Q: The target is the head-tail adaptor protein from Glycomyces: MSLLSLWKQHTVTIEPHLGTNGYGQDMFGPAVEVQGWLEQKVKNIRDENGSETVSTAQFYCELGTSAPPRSRGTFPDGRTSLVILSAPMDAGTLPLPEHLVIHFE

The starting minibinder is: GYREDIERLIRKIDENMDKLDKMEPSLEKDNKYFKFLVLKLMLQALYKALASAKDRKDFKGVRKTFEELERILKELEAEN

Modelled complex:
């Protein structure tokens, strides 16, 4: 296992939110198993509207992961939660991985 | 020895991560938090490698890796 991939030790299943249909029902894409690092910690964050809210879990994964707000995640313990926001993060100048951070309700 | 040095760097990282958790919410702190987290995981892997080290070549590899991770930690702390 390379040091640059060492952090991908947890699996979260993500169903990307695709929008709502003409009946107001949320639509989801196919579930995808995503490797990354999951922390189930309570943190204050700012949501996509700038309002302060509470994140109960943070998942760090590959930048190509599709997890827009309202996507559904299933954690290793079977718990499900909705995405508050996801944001790409750069690596900067250090030899450390770029990633997507996903905050869950 | 290296065991104590690795443990010291891990404690230093934990202190930095705890400090970030107490700061105002931002994506910048999320990014820096994850950088510290990855570095911690690398040091934990090095700790396991040290426990399995048998000869001069193994210890030389541990030393080289330790020095690189310590350099990265110092640079990460200086980004503020």
């Amino acid at each position: 296992m390379s040091l640059l991939s060492l952090w991908k030790q947890h699996t979260v299943t993500i169903e990307p939110h695709l929008g709502t249909n003409g009946y107001g029902q949320d639509m989801f894409g196919p579930a995808v198993e995503v490797q990354g690092w999951l922390e189930q910690k309570v943190k204050n964050i700012r949501d996509e509207n700038g309002s302060e809210t509470v994140s109960t879990a943070q998942f760090y994964c590959e930048l190509g992961t599709s997890a827009p707000p309202r996507s559904r995640g299933t954690f290793p313990d079977g718990r499900t939660s909705l995405v508050i926001l996801s944001a790409p993060m750069d690596a900067g100048t250090l030899p450390l991985p770029e990633h997507l951070v996903i905050h869950f309700e | 020895g290296y065991r104590e040095d690795i443990e010291r760097l891990i404690r230093k990282i934990d202190e930095n991560m705890d400090k970030l958790d107490k700061m105002e919410p931002s994506l910048e702190k999320d990014n820096k938090y994850f950088k510290f987290l990855v570095l911690k995981l690398m040091l934990q892997a090095l700790y396991k490698a040290l426990a399995s080290a048998k000869d001069r070549k193994d210890f030389k590899g541990v030393r080289k890796t330790f020095e690189e991770l310590e350099r990265i930690l110092k640079e990460l702390e200086a980004e503020n």

A: None of these binders has been made or assayed, so all structures and outcomes are predictions.

Q: What does p.Tyr33Arg + p.Lys35Phe do in the binder's second helix?

A: This variant outperforms the starting design in silico and becomes the parent sequence. Tyr33 hydrogen-bonds to target Glu39 and Lys41, whereas Arg33 forms a salt bridge with Glu39 but sits near the like charge of Lys41. Phe35 keeps the lysine's contacts with target Ala91 and Leu96 and adds Pro97 and His99, a largely nonpolar patch that plausibly suits an aromatic ring. Elsewhere, the salt bridge to target Lys43 passes from binder Asp21 to Asp30, while binder Pro25 and Leu76 lose their packing against target Ile45 and Leu94, respectively. Neither mutation can be credited alone.

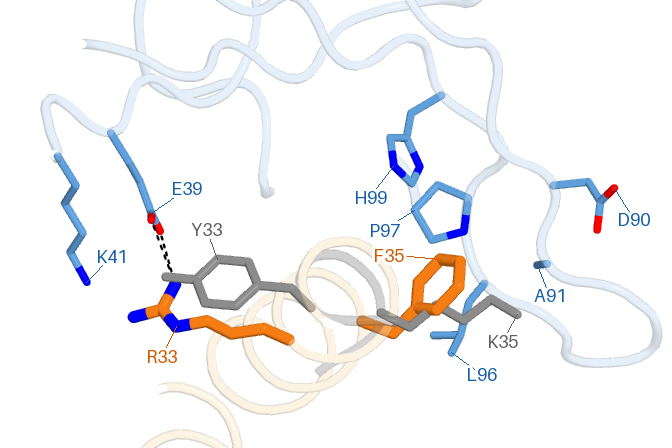
The p.Tyr33Arg + p.Lys35Phe sites, with old side chains gray, new ones orange, and target residues including Glu39, Lys41, Leu96 and His99 blue. Dashes in these pictures mark polar contacts in a single prediction; the description keeps to bonds found in a majority of the models.

Q: How about p.Leu27Phe + p.Phe34His in the same helix?

A: It underperforms the parent sequence by a wide margin in silico. In the parent sequence, Leu27 rests on target Ala87 and Met89, and Phe34 nestles against target Trp7, Tyr60 and His99. The variant has no reliable pose, so extra bulk at 27 and extra polarity at 34 are only possible causes.

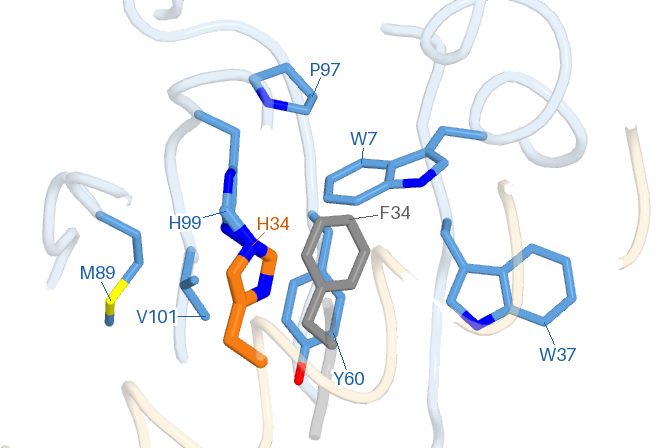
The p.Phe34His site with target residues including Trp7, Tyr60 and His99.

Q: What happens with p.Asp30Ile + p.Phe35His?

A: In silico, it underperforms the parent sequence. Ile30 lies against target Lys43 and Tyr60 but cannot make the aspartate's salt bridge to Lys43. His35 still touches target Ala91 and Leu96, trading the packing on Pro97 and His99 for a hydrogen bond to the Pro97 backbone. Binder Leu76 regains target Leu94, which apparently fails to offset the lost charge pair, the reduced ring packing, or both.

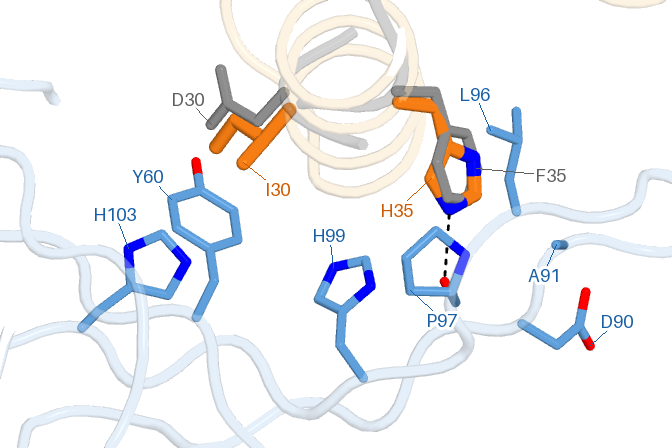
The p.Asp30Ile + p.Phe35His sites with target residues including Tyr60, Leu96, Pro97 and His103.

Q: And p.Phe34Met + p.Ala45Gly, both in the second helix?

A: The pair heavily underperforms in silico, and the binder cannot be placed with confidence. Methionine removes the ring that meets target Trp7, Tyr60 and His99. Ala45 only grazes target Leu3 and Leu6, but glycine tends to loosen helices, so either change could contribute.

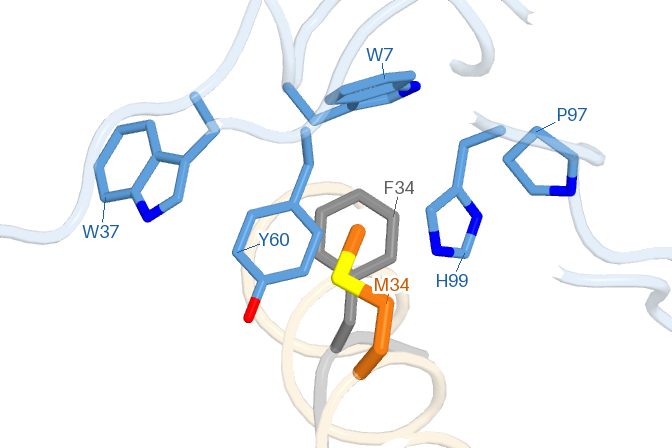
The p.Phe34Met site with target Trp7, Trp37, Tyr60, Pro97 and His99.

Q: How does p.Phe34Tyr fare alone?

A: It greatly underperforms the parent sequence in silico. Tyrosine adds just a hydroxyl, yet no dependable pose emerges. The site formed by target Trp7, Tyr60 and His99 may lack the room or a suitably placed partner for that polar group.

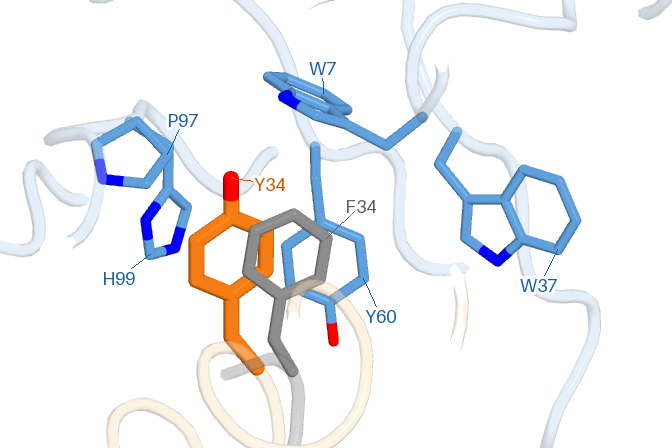
The p.Phe34Tyr site among target Trp7, Trp37, Tyr60, Pro97 and His99.

Q: What about p.Leu27Tyr + p.Phe35Ile?

A: This variant underperforms sharply in silico, with a pose too uncertain to give new contacts. Tyrosine may be too large or polar for the leucine's place on target Ala87 and Met89, and branched isoleucine may cover the patch around target Leu96 less well than a flat ring. The two effects cannot be separated.

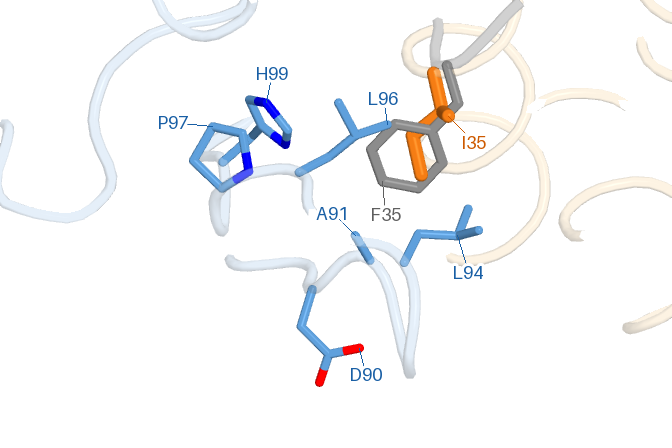
The p.Phe35Ile site with target residues including Ala91, Leu96, Pro97 and His99.

Q: What does p.Phe34Glu give?

A: In silico, it falls far below the parent sequence and has no trustworthy pose. A likely reason is that glutamate gives up the aromatic packing on target Trp7, Tyr60 and His99 and brings a charge that is costly to bury.

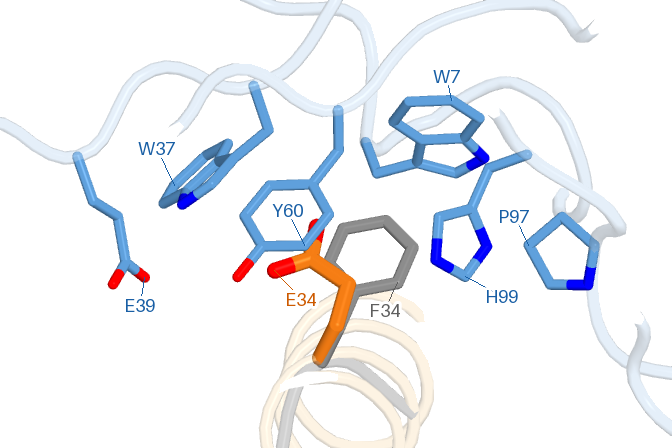
The p.Phe34Glu variant laid onto the earlier design's pose, with target residues including Trp7, Tyr60 and His99.

Q: And p.Leu39Trp + p.Thr65Leu, in the second and third helices?

A: Together they underperform severely in silico. Leu39 sits against target Leu96, while Thr65 just brushes target Leu3. Tryptophan could crowd the Leu96 contact, but without a reliable pose, the cause remains open.

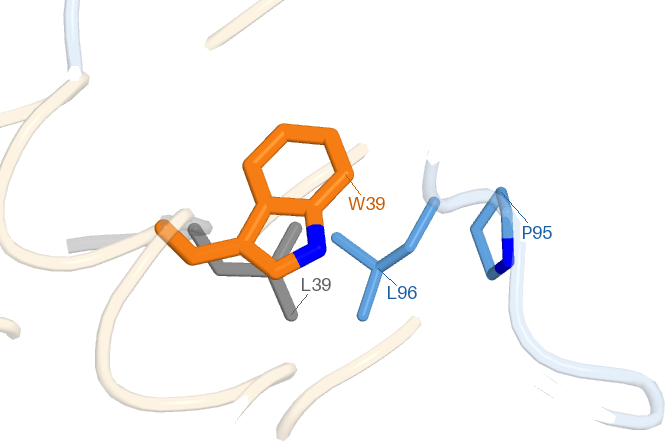
The p.Leu39Trp site beside target Pro95 and Leu96.

Q: What comes of p.Pro25His, in the loop before the second helix?

A: It outperforms the parent sequence in silico and is carried forward alongside Arg33 and Phe35. Pro25 only skims target Asn44, whereas His25 packs against target Ile45. That firmer contact with the strand, or release from proline's backbone constraint, may explain the gain, which comes despite binder Arg33 now also lying near the positive target Lys43.

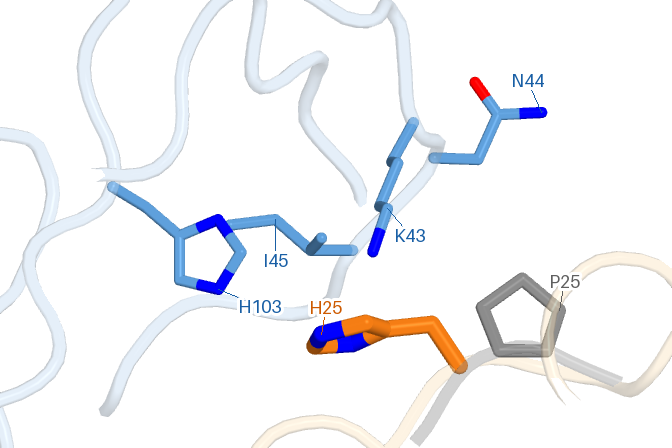
The p.Pro25His site with target Lys43, Asn44, Ile45 and His103.

Q: On this new parent sequence, what does p.Leu39Lys do?

A: The variant underperforms by a large margin in silico, and its placement is uncertain. Leucine gives target Leu96 a compact, nonpolar partner, which charged lysine probably cannot replace. Such a preference would also fit the earlier variant with tryptophan here.

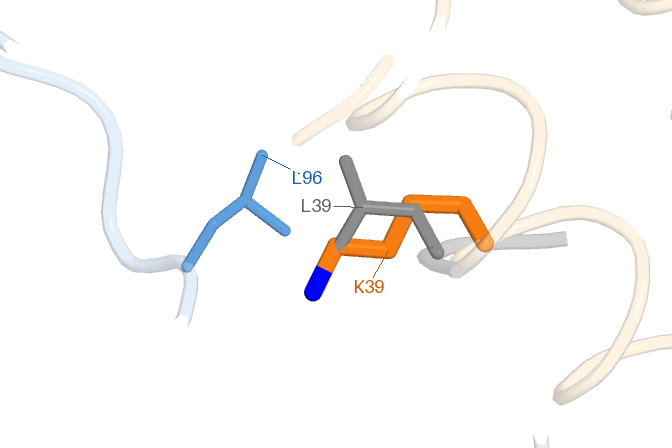
The p.Leu39Lys site next to target Leu96.

Q: How about p.His25Lys, back in the loop?

A: It strongly underperforms the parent sequence in silico. Lys25 loses the histidine's contact with target Ile45 and finds no stable replacement. Binder Leu27 also leaves target Ala87 and Met89, and binder Asp30 loses its hydrogen bond to target His103. Although binder Phe34 gains target Trp37, the interface near the loop appears to loosen.

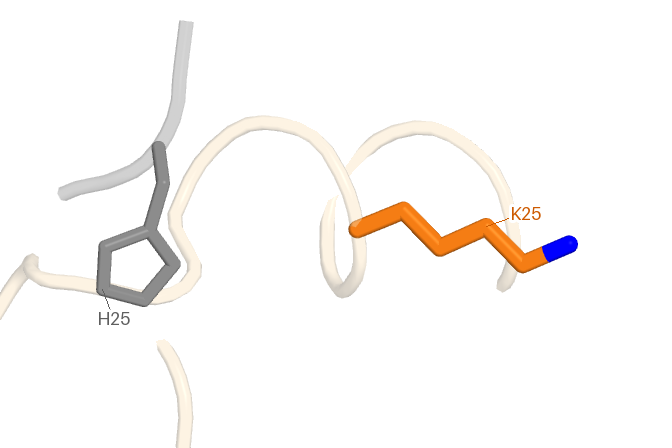
The p.His25Lys site, with the old binder laid onto the new pose and no target residue near enough to draw.

Q: What about p.Arg33Lys + p.Arg71Asn, in the second and third helices?

A: In silico, this combination greatly underperforms. Like arginine, Lys33 bridges to target Glu39 and lies near target Lys41 and Lys43. Asn71 loses only a glancing contact with target Pro95, and binder Asp21 gains a salt bridge to target Lys41. The contacts do not explain so large a drop.

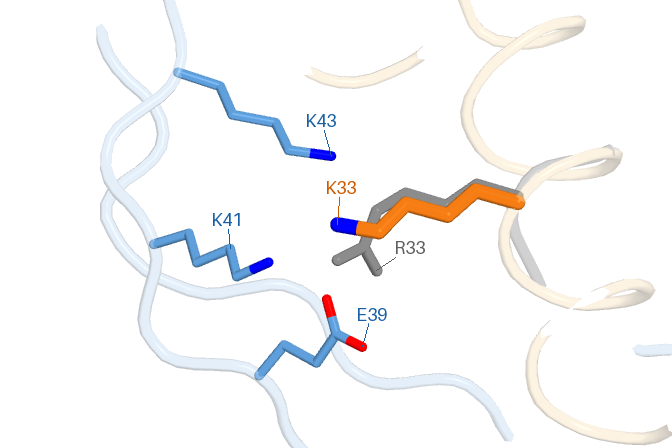
The p.Arg33Lys site with target Glu39, Lys41 and Lys43.

Q: How does p.Phe34Tyr fare now that the binder carries His25?

A: Again it underperforms heavily in silico, with no credible pose. The altered loop does not appear to make a hydroxyl any more acceptable beside target Trp7, Tyr60 and His99.

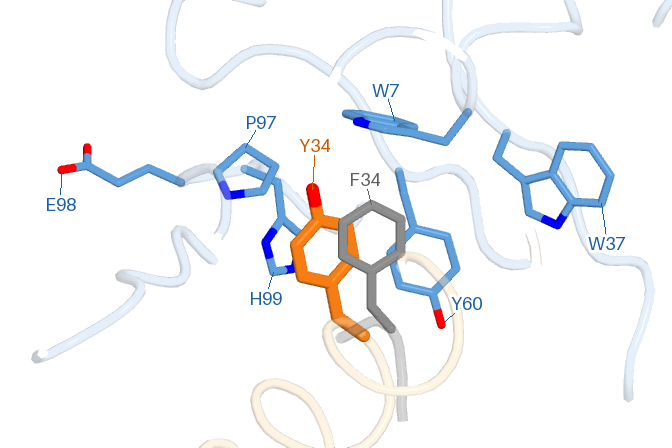
The p.Phe34Tyr site with target residues including Trp7, Tyr60, Glu98 and His99.

Q: And p.Ile72His, in the third helix?

A: This one underperforms the parent sequence in silico. Ile72 touches both Pro95 and Leu96 of the target, while His72 keeps only Pro95. Elsewhere, binder His25 gains a hydrogen bond to target His103, binder Phe34 reaches target Pro97, and binder Asp30 meets target Val101 but loses its salt bridge to Lys43. The lost nonpolar contact and charge pair may outweigh those additions.

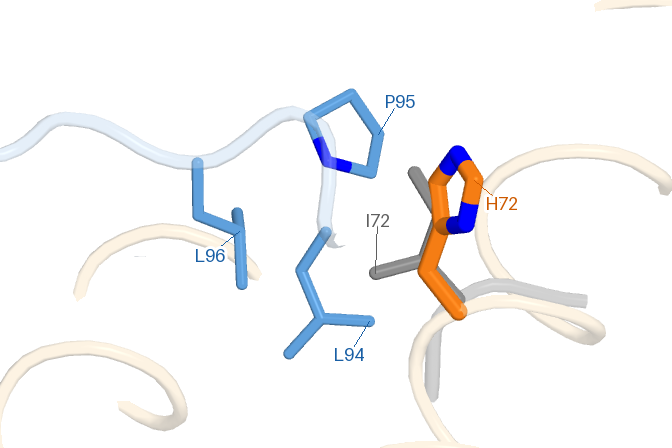
The p.Ile72His site with target Leu94, Pro95 and Leu96.

Q: What happens with p.Arg33Gln + p.Phe34Ser?

A: It underperforms markedly in silico, landing far behind the parent sequence. Gln33 loses the salt bridge to target Glu39 and holds no lasting contact. Ser34 still touches target Tyr60 and His99, hydrogen-bonding to the latter, but loses Trp7. The binder shifts, bringing its Phe35, Leu37 and Val38 onto target Met89, Tyr60 and His99, respectively, while its His25 and Leu27 lose their packing. Either original side chain, or both, may help hold the pose.

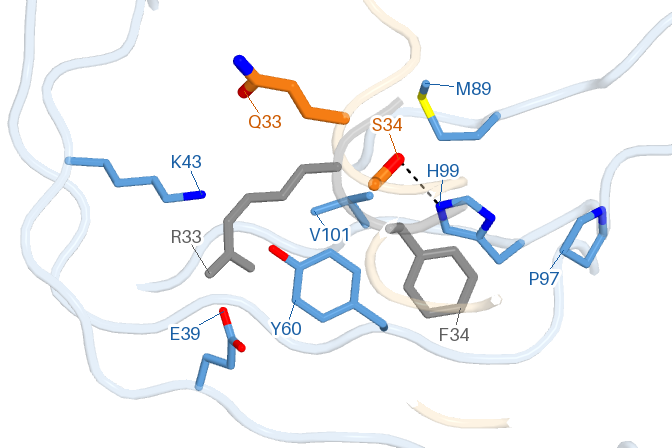
The p.Arg33Gln + p.Phe34Ser sites with target residues including Glu39, Tyr60 and His99.

Q: What does p.Phe34Ala do?

A: The variant severely underperforms in silico and cannot be positioned reliably. A methyl group presumably leaves empty much of the space that phenylalanine fills between target Trp7, Tyr60 and His99.

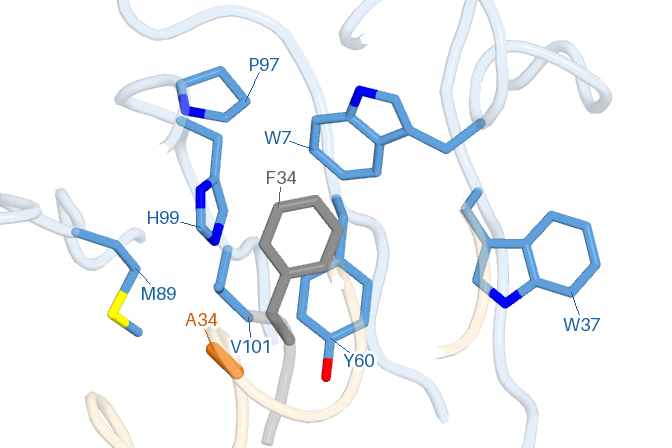
The p.Phe34Ala site with target residues including Trp7, Trp37, Tyr60 and His99.

Q: Which design is best overall?

A: The one carrying p.Pro25His + p.Tyr33Arg + p.Lys35Phe, which far outperforms the starting design in silico and has a confidently predicted interface. Its sequence is: GYREDIERLIRKIDENMDKLDKMEHSLEKDNKRFFFLVLKLMLQALYKALASAKDRKDFKGVRKTFEELERILKELEAEN

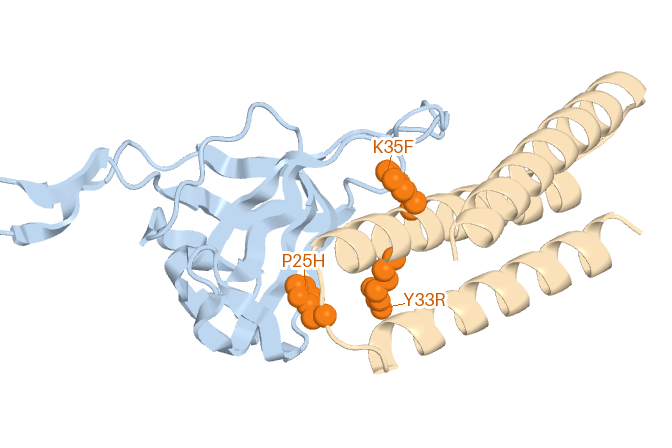
The final complex, with the target pale blue, the binder pale orange, and the side chains changed by p.Pro25His + p.Tyr33Arg + p.Lys35Phe as orange spheres.

Q: What does this target want from a binder?

A: The predictions favor a nonpolar face on the binder's second helix, centered on Phe34 against target Trp7, Tyr60 and His99. Binder Leu37, Val38, Leu41 and Met42 extend that face over target Trp37, Trp7, Leu3 and Leu4, with binder Leu27 on target Ala87 and Met89. Around target Leu96, they favor aliphatic side chains at binder positions 39 and 72, plus Phe35, although that ring's contribution is never isolated.

Polar residues border this core. Binder His25 rests on target Ile45, binder Asp30 pairs with target Lys43 and His103, and binder Asn31 hydrogen-bonds to target His99 and the Asp90 backbone. Binder Arg33 bridges to target Glu39, though it too changes only alongside other mutations.

The predictions argue against shrinking Phe34 or giving it a hydroxyl or a charge, and against lysine at 25 or 39 and histidine at 72. Larger rings at 27 and loss of the acid at 30 also look unfavorable, but that evidence comes only from paired mutations.